The target was an anti-sigma factor antagonist from Actinomycetota, with the sequence: MDVDISYPGEDAAVVSVRGALDIDTASEVRAAFDTLSDRAVIRIVADLTGLEFCDSIGLSTLIVAHRRCTDAGGWVRIAGPAPFLVRLLSVVGVAEAVSMYKTVDGAVRGDADQLVPPYKDDLAA

The starting binder was a 124-residue nanobody: QVQLVESGGGLVQAGGSLRLSCAASRRTGDLAITAWFRQAPGKEREFVAKIRWLTGSTTYGDSVKGRFTISRDNAEYLVYLQMDSLKPEDTAVYYCAARYIDFRGNGPDDSDYWGQGTQVTVSS

The site combined a largely hydrophobic helical surface (target Leu59, Ile63, Phe84, Leu88, Val91 and Val92) with the charged Arg67, Arg87 and Glu96, a loop from Glu52 to Asp55, and a tail carrying Asp121 and Leu123. Numbering is sequential along each chain and follows no antibody scheme. All structures and binding changes described here were predicted by computation, and none was observed experimentally.

Round 1 mutated binder arginine 52 to tyrosine and isoleucine 101 to valine, and predicted binding improved relative to the starting design. In CDR2, Arg52 had formed salt bridges with target Glu96 and Asp121 and hydrogen bonds to the backbone of Ser90 and Val91. Tyr52 gave these up, lying against Val91, Val92 and Gly93 and hydrogen-bonding to Glu96. In CDR3, the smaller Val101 kept target Val91 but lost Leu88. Neither mutation could be credited alone, and both passed into the parent, the best design so far.

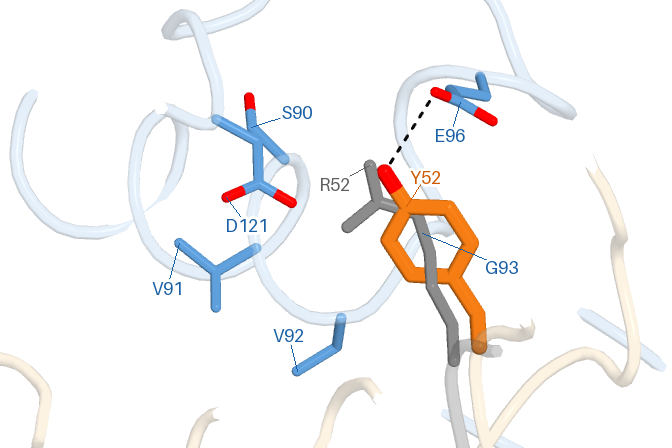
Arginine 52 to tyrosine, with the old side chain gray, the new one orange, and target residues including Val91, Glu96 and Asp121 blue. Dashes in these pictures mark polar contacts in a single prediction; the discussion ignores those that don't recur across predictions.

In round 2, as far as binding the target went, leucine 54 to valine was predicted to be detrimental. This CDR2 leucine had reached target Ser56, Leu59 and Val92, whereas valine touched only Val92. The shorter side chain probably could not span the patch, and leucine stayed.

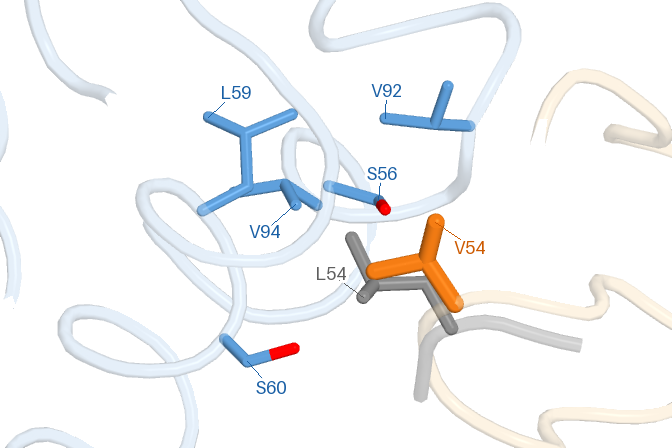
Leucine 54 to valine, near target Ser56, Leu59 and Val92.

With threonine 55 to isoleucine and proline 108 to valine in round 3, the binder was expected to bind more tightly. Like threonine, Ile55 in CDR2 touched target Ile63 and Gly93 and hydrogen-bonded through its backbone to Arg67. Neither residue at CDR3 position 108 made a lasting contact, but nearby Asn106 gained target Phe84, and the Gly107 backbone bonded to target Arg87. A more hydrophobic partner for Ile63 or a resettled CDR3 might have been responsible. Both mutations were kept.

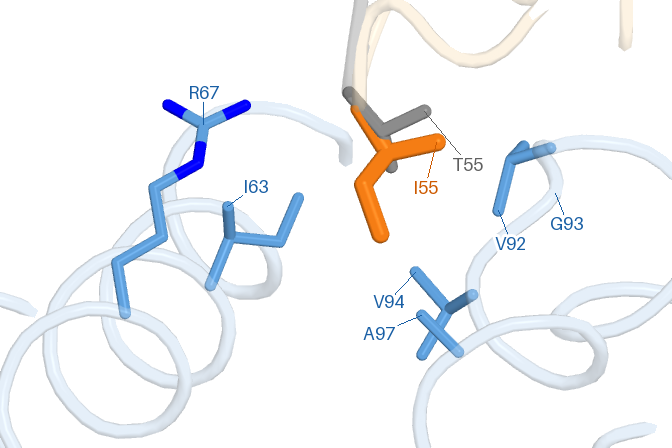
Threonine 55 to isoleucine, near target Ile63, Arg67 and Gly93.

Round 4 changed glycine 29 to serine, and computed binding improved relative to the parent. Both residues merely grazed target Ser56, so direct contact did not explain the gain. Binder Ala32 newly met target Val91 and Val92, and binder Val101 reached Val92, suggesting that serine adjusted how CDR1 sat. Ser29 was carried forward.

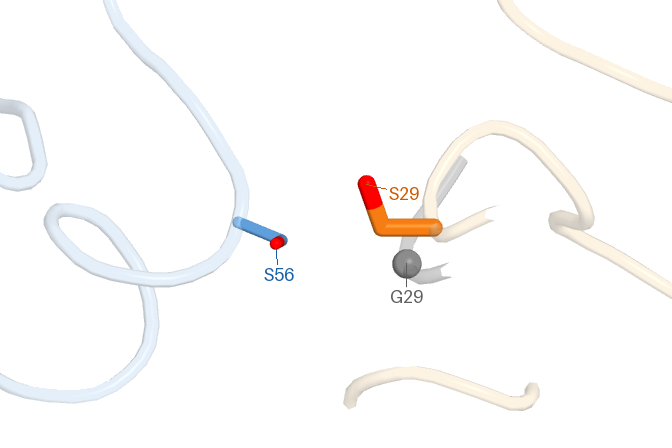
Glycine 29 to serine, beside target Ser56.

For target binding, tyrosine 52 to phenylalanine with valine 101 to isoleucine, in round 5, was predicted to be highly detrimental. Phe52 kept the same neighbors but lacked the hydroxyl that bonded to target Glu96, while Ile101 exchanged target Val92 for Leu88. The missing hydrogen bond was a plausible cause, although it was not isolated. Both mutations were discarded.

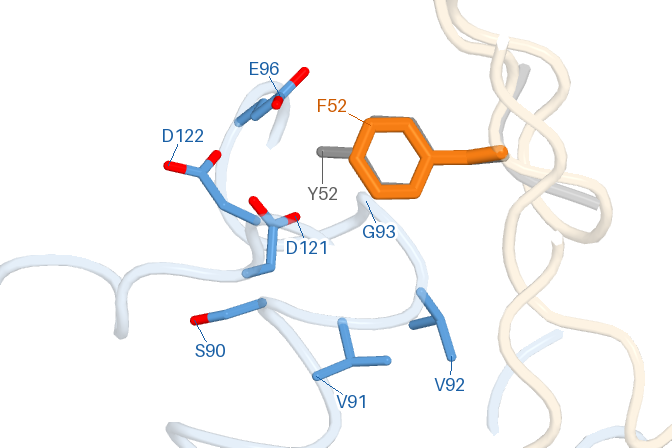
Tyrosine 52 to phenylalanine, near target Val91, Gly93 and Glu96.

With alanine 97 to proline in round 6, the binder was expected to bind much less tightly. Either residue, at the base of CDR3, touched target Leu123, but binder Ala32, Leu54 and Ile55 each lost a contact. Proline restricts the backbone and lacks an amide hydrogen, so it may have disturbed the support for the loops. Alanine was retained.

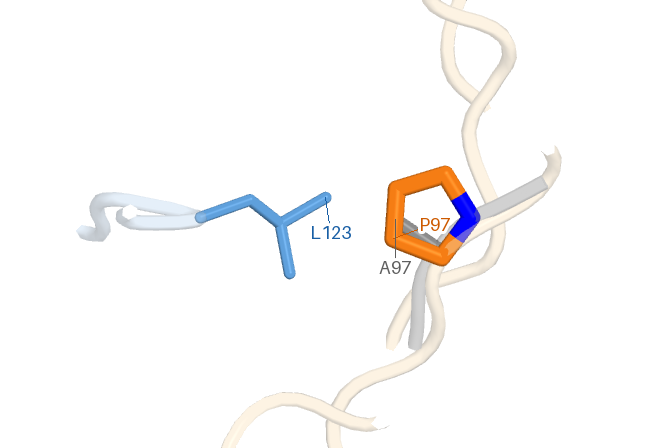
Alanine 97 to proline, beside target Leu123.

Round 7 combined leucine 54 to arginine with arginine 104 to isoleucine, and modelled binding weakened greatly relative to the parent. Arg54 kept target Leu59 and Val92 but lost Ser56 and Ile63. In CDR3, position 104 gave up only a glancing contact with target Phe53. Placing a charge against a hydrophobic patch was perhaps the larger cost. Neither mutation was kept.

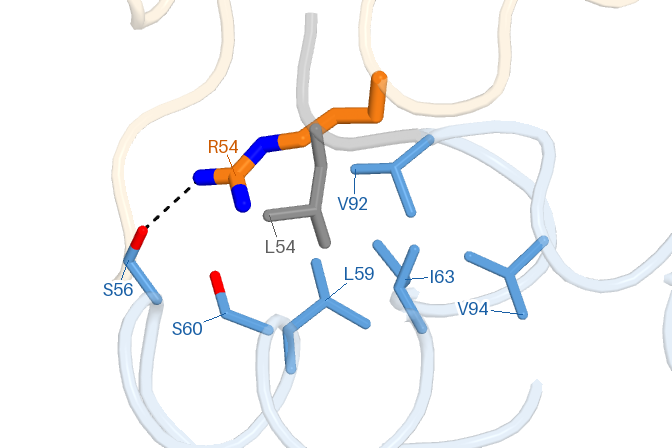
Leucine 54 to arginine, near target Leu59, Ile63 and Val92.

In terms of binding, alanine 32 to glycine in round 8 was computed to be strongly detrimental. The alanine methyl group in CDR1 had rested against target Val91 and Val92, whereas glycine only brushed Val91. Lost packing, possibly with added loop flexibility, could account for the result. The parent stood.

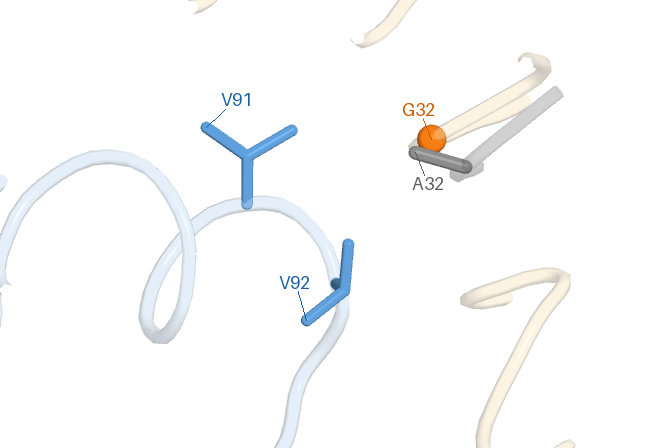
Alanine 32 to glycine, beside target Val91 and Val92.

With valine 108 to tryptophan in round 9, much looser binding was expected. In the current parent, Val108 lay against target Arg87 and Val91. Tryptophan kept Arg87 and bonded to it through its backbone, but lost Val91, while binder Ile33 lost target Leu123. The bulky ring probably displaced the binder, and valine remained.

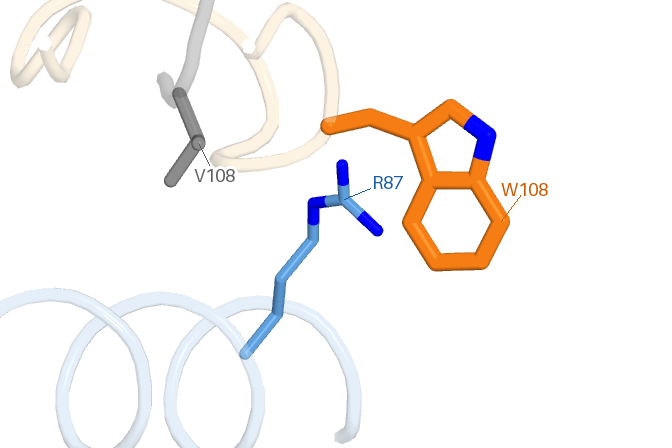
Valine 108 to tryptophan beside target Arg87, with the old binder superimposed on the new pose.

Round 10 mutated isoleucine 33 to arginine and phenylalanine 103 to tryptophan, and predicted binding was essentially unchanged relative to the parent. In CDR1, Arg33 traded contacts with target Val91 and Leu123 for a salt bridge to Asp121. In CDR3, Trp103 kept target Asp55, Ser56, Leu59 and Leu88 and added Cys54 and Val92. The mutations may have been individually neutral or may have offset each other. Neither was adopted.

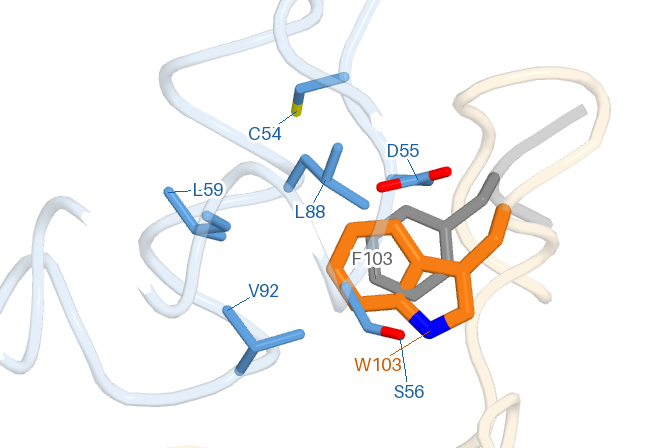
Phenylalanine 103 to tryptophan, near target Cys54, Leu59, Leu88 and Val92.

As far as binding went, isoleucine 55 to leucine in round 11 was predicted to be very harmful. Leucine still touched target Ile63 but lost Gly93 and the backbone hydrogen bond to Arg67. Threonine and isoleucine had both made these contacts, which suggested that branching at the beta carbon suited the position. Isoleucine stayed.

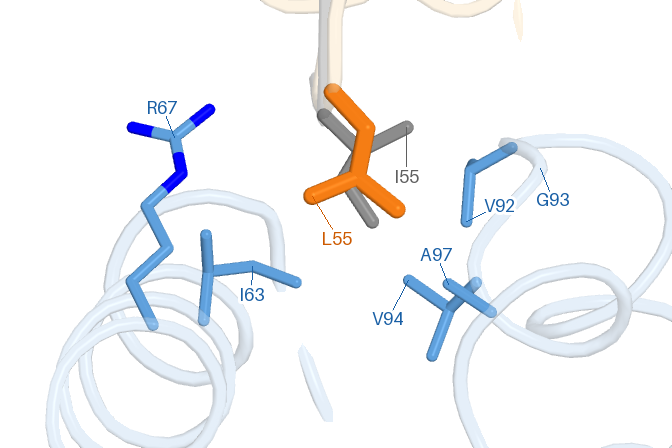
Isoleucine 55 to leucine, near target Ile63, Arg67 and Gly93.

With tyrosine 52 to methionine and asparagine 106 to phenylalanine in round 12, the binder was expected to hold far less tightly. Met52 only skimmed the surface that tyrosine had covered and made no hydrogen bond to target Glu96. Phe106 kept target Phe84 but lost the bond to the Glu52 backbone. Either loss could have mattered, and the pair was dropped.

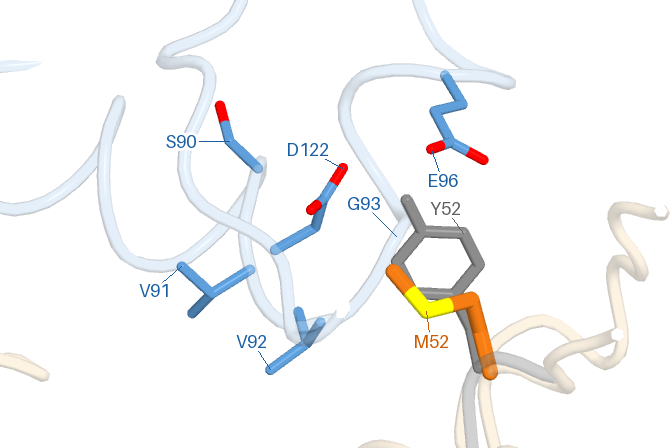
Tyrosine 52 to methionine, near target Val91, Val92 and Glu96.

Round 13 paired isoleucine 55 to threonine with phenylalanine 103 to threonine, and computed binding fell sharply relative to the parent. Thr55 preserved the contacts of isoleucine and added target Val94. Thr103 kept target Leu88 but left Asp55, Ser56 and Leu59 for Phe53 and a hydrogen bond to the Cys54 backbone. Loss of the aromatic ring seemed the likelier cause, though it was not tested separately here. The parent was kept.

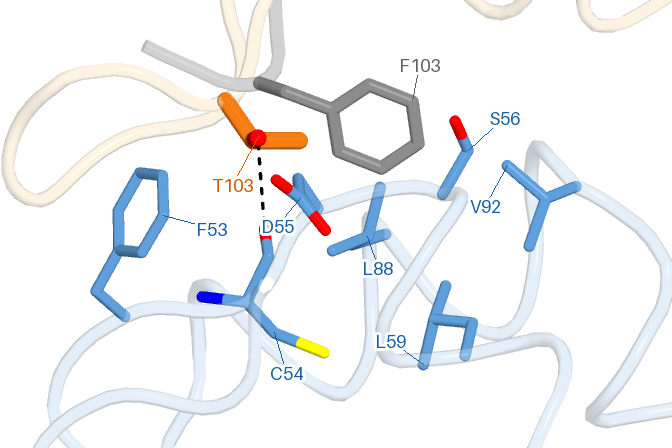
Phenylalanine 103 to threonine, near target Phe53, Cys54, Leu59 and Leu88.

For binding the target, leucine 54 to lysine with alanine 98 to tyrosine, in round 14, was modelled as severely detrimental. Lys54 hydrogen-bonded to target Ser56 and Ser60 and kept Ile63, but lost Leu59 and Val92. Position 98 in CDR3 hardly met target Leu123 in either form. The new polar bonds apparently did not replace hydrophobic packing, although the bulk of tyrosine may also have contributed. Both were set aside.

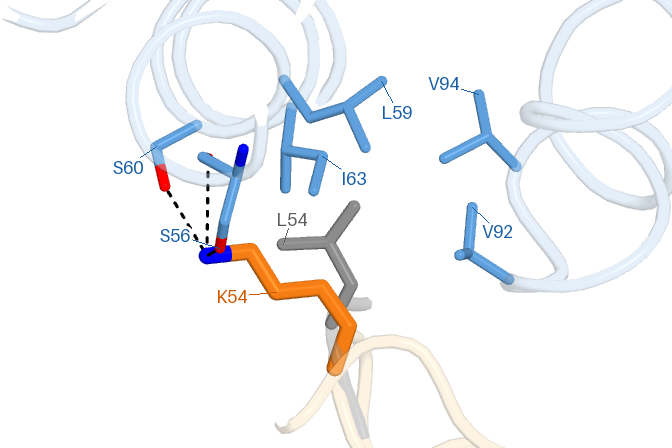
Leucine 54 to lysine, near target Ser56, Leu59, Ser60 and Ile63.

With phenylalanine 103 to glutamate in round 15, the binder was expected to bind far more weakly. Glutamate lost target Asp55, Ser56, Leu59 and Leu88 and touched only Phe53. A carboxylate was probably ill suited to a place between leucines and an aspartate, and phenylalanine was retained.

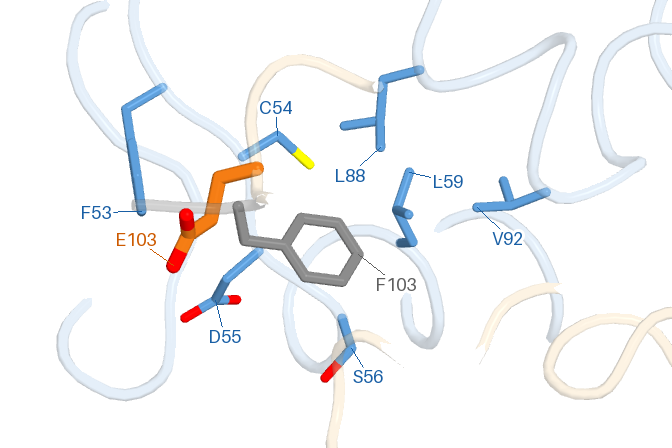
Phenylalanine 103 to glutamate, near target Phe53, Asp55, Leu59 and Leu88.

The best design overall came from round 4, carried Ser29, Tyr52, Ile55, Val101 and Val108, and was predicted to bind far better than the start. Its sequence was: QVQLVESGGGLVQAGGSLRLSCAASRRTSDLAITAWFRQAPGKEREFVAKIYWLIGSTTYGDSVKGRFTISRDNAEYLVYLQMDSLKPEDTAVYYCAARYVDFRGNGVDDSDYWGQGTQVTVSS

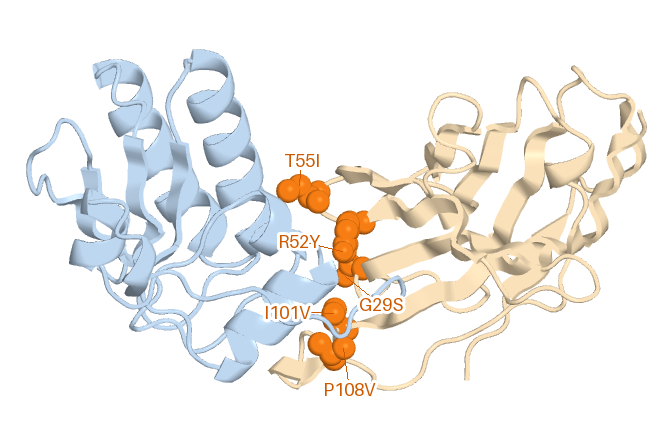
The final complex, with the target pale blue, the binder pale orange, and side chains that differ from the start as orange spheres.

The predictions favored a binder that surrounded target Val91 and Val92 with closely fitted nonpolar side chains, including Ala32, Val101 and Val108. In CDR2 they favored tyrosine at 52, offering both a ring and a hydrogen bond to target Glu96, leucine at 54 for the patch around target Leu59, and beta-branched isoleucine at 55 against target Ile63. They also favored an aromatic residue at 103 by target Leu59 and Leu88, and serine at 29, apparently for an indirect effect. Polar links from binder Asn106 to target Glu52 and from binder Asp110 to target Arg87 accompanied this core. Changes to avoid, some seen only in pairs, were shortening or charging position 54, replacing the tyrosine at 52 or the ring at 103, and placing glycine at 32, leucine at 55, proline at 97 or tryptophan at 108.